# Shaping a nanobody against a Eubacteriales multidrug transporter

The target was a multidrug transporter from Eubacteriales, or possibly one domain of it: MNGQRFTKKDWTLFRNKISGWQEAYMDGLNKEYIELLSEDGNPSDKFWRLEKRIKEDRKKTGVQIRMSRSNLIYNIISLVNEGAIRFDDLEEFSDELKETVSAFVKK

The starting binder was this nanobody: QVQLVESGGGLVQAGGSLRLSCAASGFTISNYPTGWYRQAPGKQRELVAAIQPSGSTTYADFVKGRFTISRGNAKNTVYLQMNSLSVEDTAVYYCATLIVDDEDETYEIYWGQGTQVTVSS

Computed backbone of the complex, before any changes:
């Protein structure tokens, strides 16, 4: 395969940034949950809507992730597409990685 | 050898529909992110839709609910269903897959050759 190699720099950057990104994302989710619970409506309906939301959200990369070098670029694509990070948050990453990610995210 | 072949393009009147197919050989397409892209004359290639191994999908804003990306794992194929087509959708459509090699710790985007979609008014 004549592909591009993952760099130690990109991997180190990801490891250093990921927990902060996930904390910020989950802070946003918690605010959405508070808003959902504050709506008018039956308490039981809100309870089960929240349970459904958490069940869906825990599958998102911004909430939990498989940490490996081979999943690095997949995780970044998912984080951008899920709105956990913006493409501009990748400024410090290599140009090659940014170019590849840009191909699989909306601009 | 890794290969992607697009098909299903053609001439269609505005308001019509087309279904594009991206057939993969040499790898299992559902294991990797796959996207559909388009390039109109004089414009840059742009993402139309992407599908992740998980099944999660992403659409460009201009799609506005008119297109659906999906895959048929039994046929090793990714599809783009295009409805409510307009002249502005005229372009060459490409599919691409991002393949990561765990052993070599490398990644590469593989592109198809493209299929022409022409929408007449």
């Amino acid at each position: 395969m004549n592909g591009q190699r993952f760099t130690k720099k990109d991997w180190t950057l990801f490891r250093n940034k990921i927990s902060g990104w996930q904390e910020a994302y989950m802070d946003g989710l918690n605010k959405e949950y508070i808003e959902l619970l504050s709506e008018d409506g039956n308490p039981s309906d809100k309870f089960w809507r929240l349970e459904k939301r958490i069940k869906e959200d825990r599958k998102k990369t911004g909430v939990q992730i498989r940490m490996s070098r081979s999943n690095l670029i997949y995780n970044i694509i998912s984080l951008v597409n899920e709105g956990a990070i913006r493409f501009d948050d990748l400024e410090e990453f290599s140009d090659e990685l940014k170019e590849t990610v840009s191909a699989f995210v909306k601009k | 050898q890794v290969q992607l072949v697009e098909s299903g393009g053609g001439l269609v009147q505005a308001g019509g529909s087309l279904r594009l197919s991206c057939a993969a050989s040499g790898f299992t397409i559902s294991n990797y992110p796959t996207g559909w892209y388009r390039q109109a004359p004089g414009k840059q290639r742009e993402l139309v839709a992407a599908i992740q191994p998980s099944g999660s999908t992403t659409y460009a804003d201009f799609v506005k609910g008119r297109f659906t990306i999906s895959r048929g794992n039994a046929k090793n194929t990714v599809y783009l269903q295009m409805n409510s087509l307009s002249v502005e959708d005229t372009a060459v459509y490409y599919c691409a897959t991002l393949i990561v090699d765990d052993e070599d710790e490398t990644y590469e985007i593989y592109w198809g050759q493209g299929t022409q979609v022409t929408v007449s008014s």

Let's begin with the site, numbering each chain sequentially rather than by an antibody scheme. The target offered a helical surface, including Ser70, Ile73, Tyr74, Asn81, Thr100 and Phe104, beside an N-terminal loop. The nanobody's CDR3 lay along that loop and across the helices, while CDR1, CDR2 and some framework residues covered the neighboring surface.

Nothing here was measured: every structure was computed, and every binding outcome was inferred from those structures. Each step was made on the best design so far, which we'll call the baseline, and compared with it.

## The N-terminal loop and the CDR2 side

The first step, Glu108Arg in CDR3, left predicted binding about the same. Both side chains rested against target Gly3, although binder Asp102 stopped packing against target Ser70. Since the charge had been reversed, it seemed to matter little here. The starting design remained the baseline.

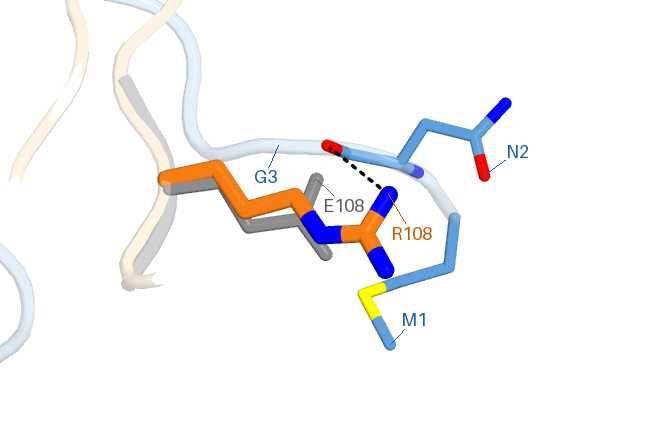
Glu108Arg is shown with the old side chain in gray, the new one in orange, and target Met1, Asn2 and Gly3 in blue. Each close-up shows one of several predicted models, with close polar atoms joined by dashes; some don't hold up in repeat predictions, and the text doesn't count them.

Thr58Val, in CDR2, was predicted to improve binding and became the baseline. Threonine had hydrogen-bonded to target Asn81 and touched target Lys106; valine, similar in shape but without the hydroxyl, simply leaned on Asn81. Elsewhere, binder Gln52 gained a hydrogen bond to target Ser78, and binder Val100 lost its backbone bond to target Tyr74. The benefit may have come from a small resettling of the interface.

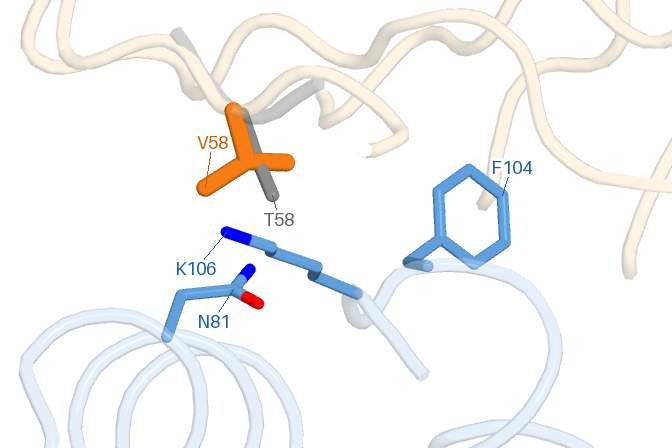
Thr58Val is shown with target Asn81, Phe104 and Lys106.

Next came Gln52Phe/Asp104Thr, which outperformed the baseline in silico. In CDR2, Phe52 traded the bond to target Ser78 for contact with target Ile77, a natural hydrophobic partner. In CDR3, Thr104 kept the backbone bond to target Arg5. Binder Leu98 gained a backbone bond to target Tyr74, while binder Glu105 lost its salt bridge to target Arg69. We can't credit either mutation alone, and both were carried forward.

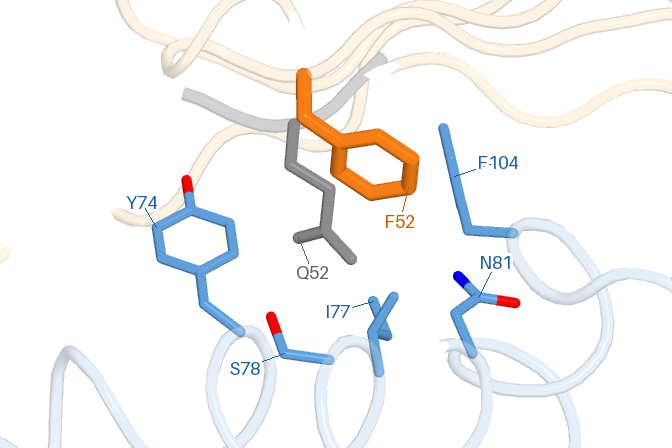
Gln52Phe appears with target Tyr74, Ile77, Ser78, Asn81 and Phe104.

## CDR3 along the loop and helices

Thr104Gln/Ile109Tyr was predicted to impair binding severely and was dropped. Binder Thr104 had bonded through its backbone to target Arg5, and binder Ile109 had nestled against target Thr100 and Phe104. The variant could not be placed reliably, so we have no new contacts to read. Perhaps tyrosine was too bulky for isoleucine's place, but the mutations were not separated.

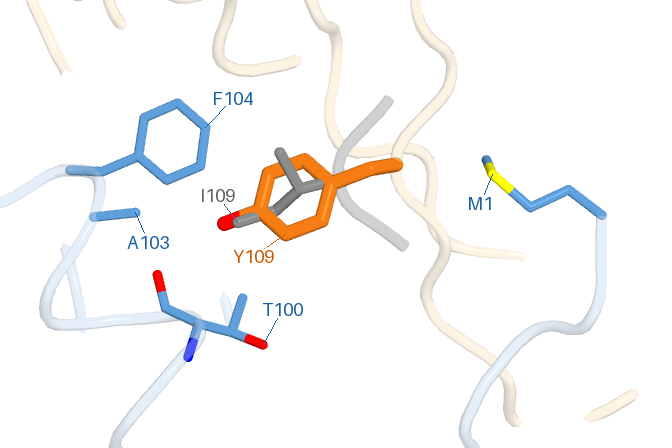
Ile109Tyr is shown with target Met1, Thr100, Ala103 and Phe104.

With Glu105Val/Thr106Leu, the design roughly matched the baseline in silico and was not adopted. Binder position 105 gave up a backbone-to-backbone hydrogen bond with target Phe6 and instead packed against target Phe6 and Arg69. Binder Leu106 covered target Gly3, Gln4 and Arg5, just as threonine had. New contacts, including binder Tyr107 against target Arg5, may have offset the lost bond.

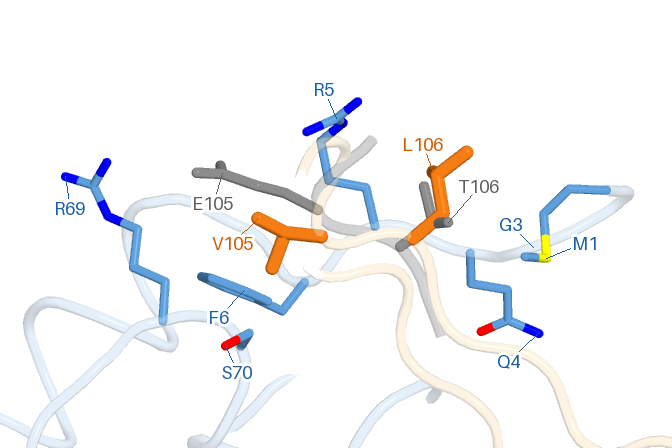
Glu105Val/Thr106Leu appears with target Gly3, Gln4, Arg5, Phe6 and Arg69.

Asp102Glu/Glu108Gln made no clear difference to predicted binding, so the baseline stood. The longer binder Glu102 touched target Ser70 without aspartate's hydrogen bond. Binder Gln108 lost contact with target Asn2 but kept the bond to the backbone of target Gly3, which suggested that a neutral amide could do the acid's job.

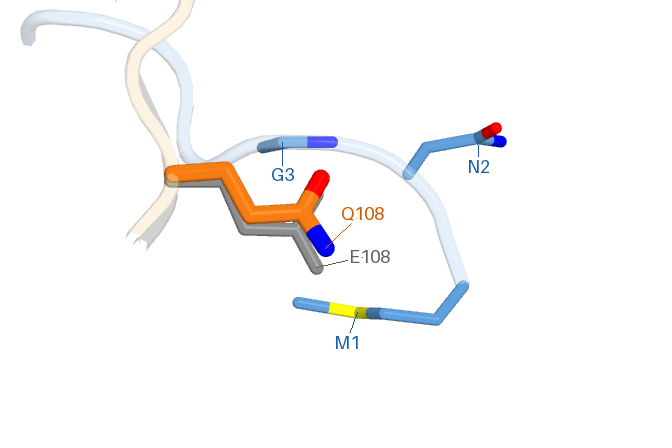
Glu108Gln is shown beside target Met1, Asn2 and Gly3.

At the same positions, Asp102Ser/Glu108Leu underperformed in silico and was set aside. Binder Ser102 only grazed target Ser70, and binder Leu108 touched target Gly3 without bonding to it. Both positions had therefore lost a hydrogen bond, and the return of the salt bridge from binder Glu105 to target Arg69 apparently did not compensate.

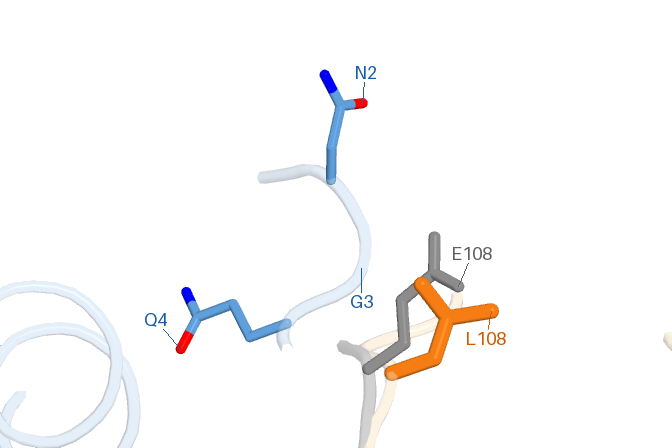
Glu108Leu is shown beside target Asn2, Gly3 and Gln4.

On its own, Asp102Glu left predicted binding essentially unchanged and was not kept. Once again, simple contact replaced the hydrogen bond to target Ser70. That particular bond seemed dispensable, at least with an acidic side chain still in place.

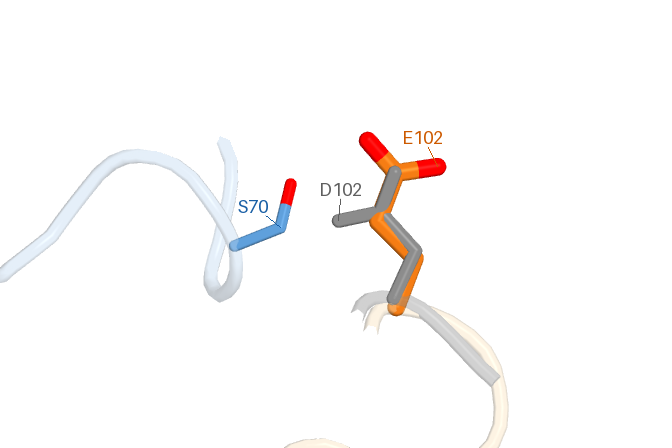
Asp102Glu appears with target Ser70.

## The helical face and its margins

Val58His/Glu105Arg underperformed the baseline by a wide margin in silico and was discarded. Binder His58 still lay against target Asn81. Binder Arg105 kept the backbone bond with target Phe6, but brought its positive charge close to target Arg69. Repulsion is a plausible explanation, especially since an uncharged valine had been tolerated there, though the larger histidine may have contributed.

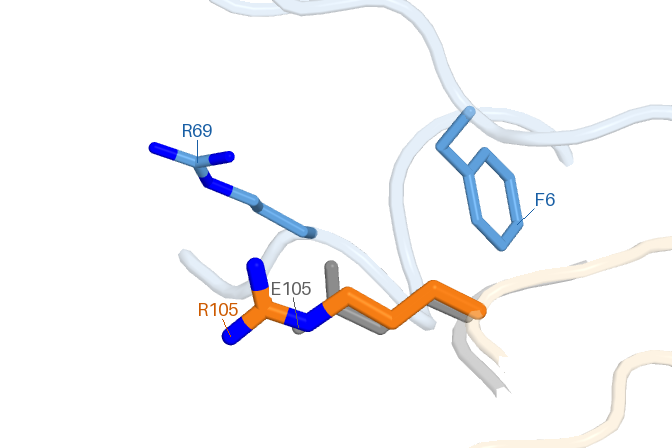
Glu105Arg is shown with target Phe6 and Arg69.

The step Tyr59Glu/Leu98Arg was predicted to impair binding greatly, leaving the baseline in place. In CDR2, Tyr59 had merely brushed target Lys106, whereas Leu98 in CDR3 had sat among target Ile73, Tyr74, Thr100 and Phe104. No trustworthy arrangement emerged for the variant. Burying a charge in such a nonpolar patch is costly, which made arginine the likelier cause, although it was not tested alone.

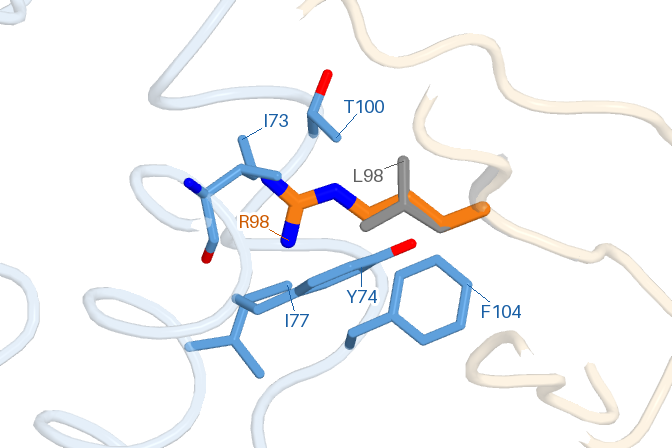
Leu98Arg is laid onto the earlier design's pose, with target Ile73, Tyr74, Ile77, Thr100 and Phe104.

Back in CDR2, Phe52Arg underperformed heavily in silico and was rejected. Contact with target Ile77 gave way to a hydrogen bond with target Ser78, and binder Val58 picked up target Lys106. Remember that glutamine had also bonded to Ser78. The size of the loss may therefore have reflected arginine's charge or length beside a hydrophobic surface.

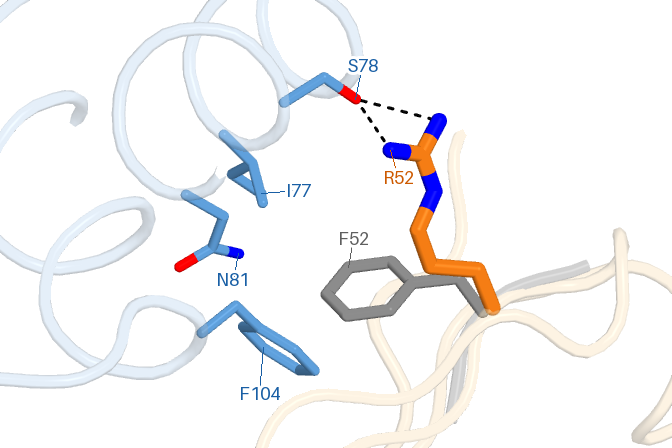
Phe52Arg appears with target Ile77, Ser78, Asn81 and Phe104.

Glu108Leu, now by itself, was predicted to impair binding and was not retained. Leucine touched target Met1 and Gly3, but lost glutamate's contact with target Asn2 and its bond to the Gly3 backbone. Binder Tyr107 gained a hydrogen bond to target Gln4. So leucine could account for the earlier Asp102Ser/Glu108Leu result, perhaps because a greasy side chain suited this polar stretch of loop poorly.

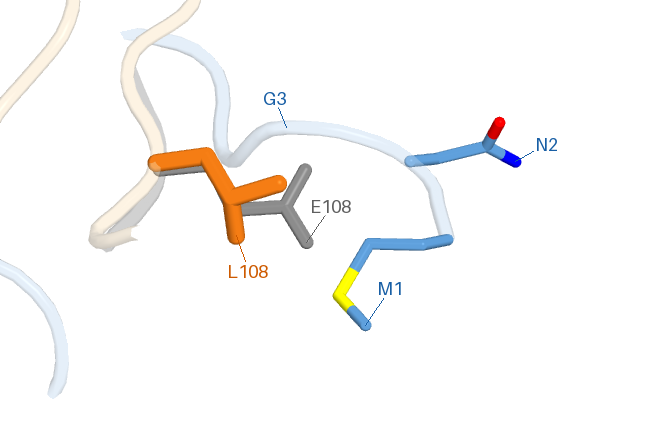
Glu108Leu is shown with target Met1, Asn2 and Gly3.

Val100Glu/Tyr107Gln, both in CDR3, underperformed sharply in silico and went no further. Binder Val100 had fitted against target Phe6, Ser70 and Tyr74; glutamate only skimmed the helix. Binder Tyr107 had touched target Gln4, Phe6, Ile73 and Thr100, and bonded to the backbones of target Gln4 and Leu97; glutamine reached only target Arg5 and Phe6. Binder Leu98 also lost its hold on target Tyr74 and Thr100. Together, the polar replacements seemed to loosen the hydrophobic center.

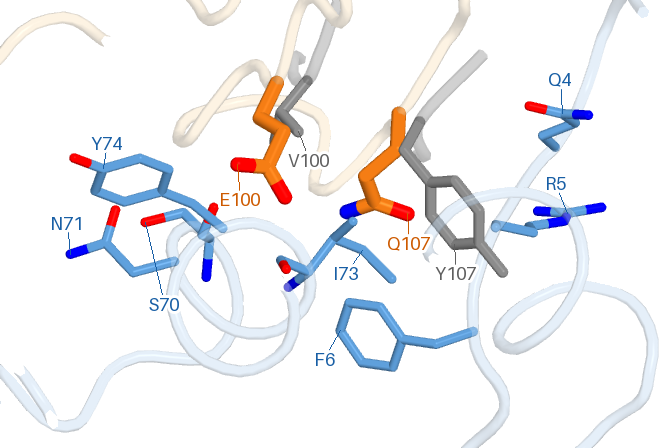
Val100Glu/Tyr107Gln appears with target Gln4, Arg5, Phe6, Ser70, Ile73 and Tyr74.

## CDR1 and the surface around target Tyr74

Pro33Leu/Glu108Lys was predicted to improve binding, and both mutations entered the baseline. In CDR1, Leu33 kept proline's contacts with target Tyr74 and Phe104, reached target Ile77, and added a backbone hydrogen bond to Tyr74. Leucine offers both a longer reach and the backbone NH that proline lacks. Binder Leu47, Phe52 and Pro53 also gained contacts with target Phe104, Ser78 and Tyr74, respectively. Binder Lys108 retained only the contact with target Gly3. The contacts pointed toward Leu33, but no variant isolated it.

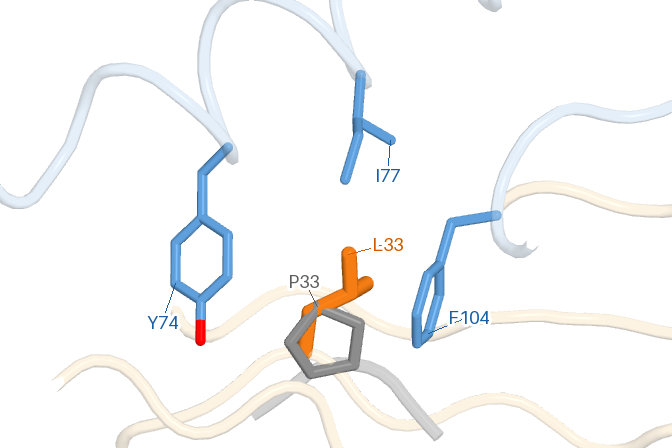
Pro33Leu is shown with target Tyr74, Ile77 and Phe104.

Against this baseline, Leu98Phe/Val100Tyr underperformed drastically in silico and was dropped. The binder's leucine and valine had both rested on target Tyr74, between them spanning target Phe6 to Phe104. With aromatic rings in their places, the model found no dependable binding position. The likely lesson was that this space had a size limit, even for largely hydrophobic residues.

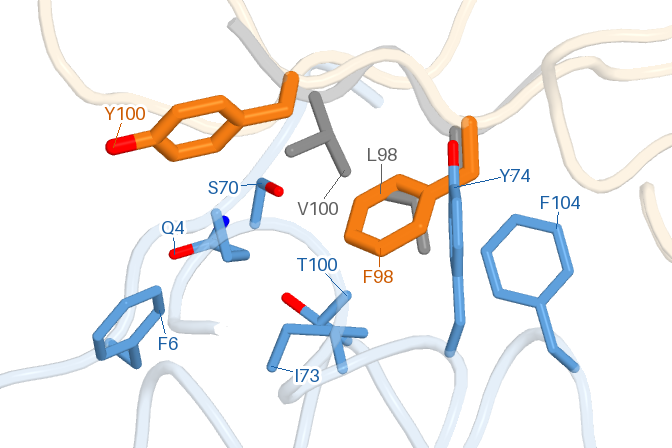
Leu98Phe/Val100Tyr appears with target Phe6, Ser70, Ile73, Tyr74, Thr100 and Phe104.

Asn31Asp, in CDR1, was about neutral for predicted binding, and the baseline held. Either residue made only glancing contact with target Tyr74, so the added charge presumably had little to act on.

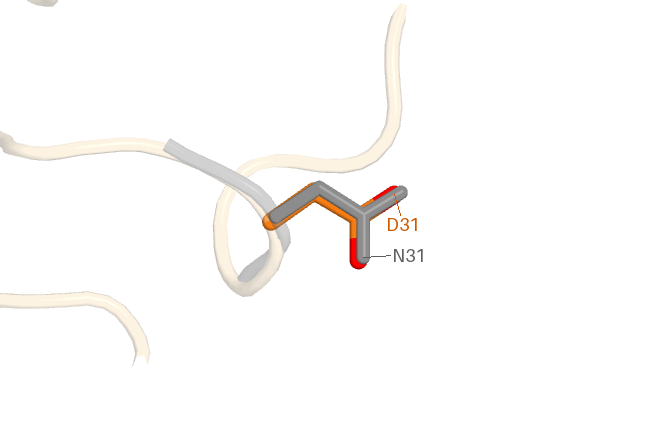
Asn31Asp is shown with no target residue near enough to draw.

Tyr59Leu performed on a par with the baseline in silico and was not taken up. Like tyrosine, leucine hardly reached target Lys106. The salt bridge from binder Glu105 to target Arg69, present again in this baseline, disappeared without evident cost. Neither that bridge nor the ring at binder position 59 seemed essential.

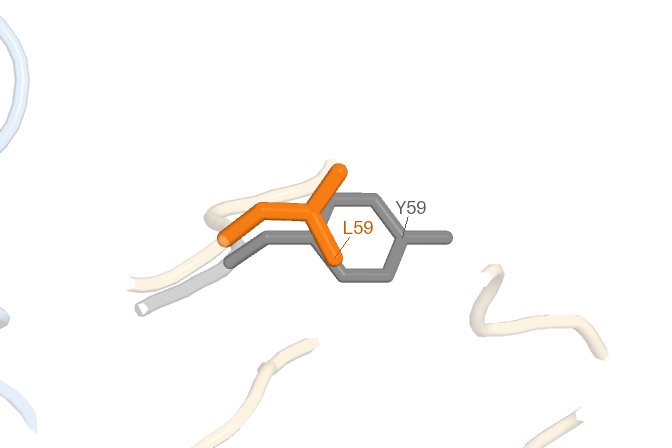
Tyr59Leu appears without target residues, none being close enough to draw.

In CDR3, Leu98Val/Tyr107Asn was predicted to impair binding profoundly and was discarded. Binder Leu98 had engaged the helical patch around target Tyr74, and binder Tyr107 had linked the target's N-terminal loop to its helices. The variant yielded no reliable complex. The shorter side chains probably left that surface underfilled, though we can't divide the loss between them.

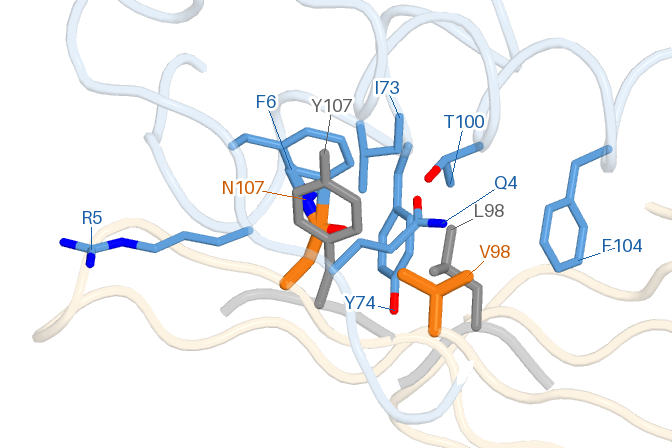
Leu98Val/Tyr107Asn is shown with target Gln4, Phe6, Ile73, Tyr74, Thr100 and Phe104.

Phe52Gln/Asp102Glu left predicted binding about level, so the baseline stayed. Binder Gln52 exchanged packing against target Ile77 and Ser78 for a hydrogen bond to Ser78, while binder Glu102 touched target Ser70 without bonding. Binder Tyr37 gained contact with target Phe104, as did binder Ile99 and Asp101 with target Met1. Phenylalanine was apparently replaceable in this setting, a reason for caution about crediting it with the earlier gain.

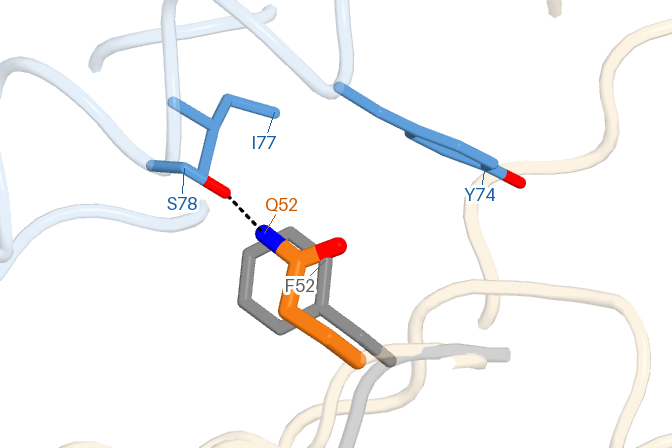
Phe52Gln appears with target Tyr74, Ile77 and Ser78.

## The whole interface

The best design carried Pro33Leu/Gln52Phe/Thr58Val/Asp104Thr/Glu108Lys and far outperformed the starting nanobody in silico, with a confidently predicted interface.

Here is its sequence: QVQLVESGGGLVQAGGSLRLSCAASGFTISNYLTGWYRQAPGKQRELVAAIFPSGSTVYADFVKGRFTISRGNAKNTVYLQMNSLSVEDTAVYYCATLIVDDETETYKIYWGQGTQVTVSS

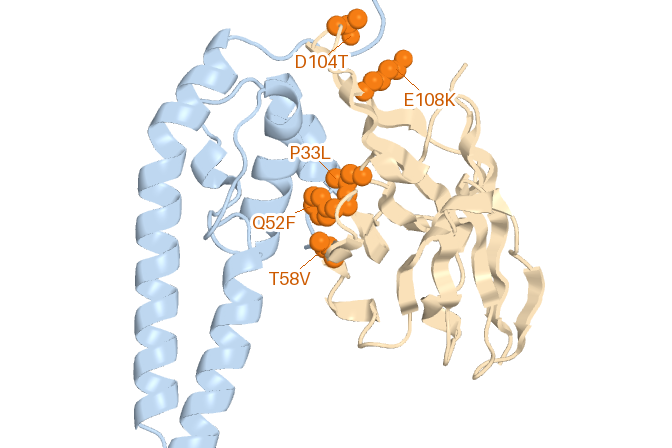
The final complex is shown with the target in pale blue, the binder in pale orange, and the side chains that differ from the start as orange spheres.

So what did this target want? The predictions favored a closely fitted hydrophobic center, with binder Leu98, Val100, Tyr107 and Ile109 covering target Phe6, Ile73, Tyr74, Thr100 and Phe104. That meant medium-sized aliphatic side chains, plus a tyrosine that could both pack and hydrogen-bond. Every step that altered this group fared far worse, whether by adding charge, adding bulk or trimming it, although each involved paired mutations.

Around that center, the predictions favored valine at binder position 58 and leucine at 33, the latter seen only alongside Lys108. Position 52 accepted phenylalanine or glutamine. Along the target's N-terminal loop, CDR3 made much of its contact through backbone bonds and allowed more variety: binder position 108 accommodated long polar side chains of either charge or none. Binder positions 31, 59 and 102 also had some freedom.

Beyond disturbing the center, the predictions argued against arginine at binder position 52, leucine at 108 and, less certainly, a positive charge at 105 facing target Arg69.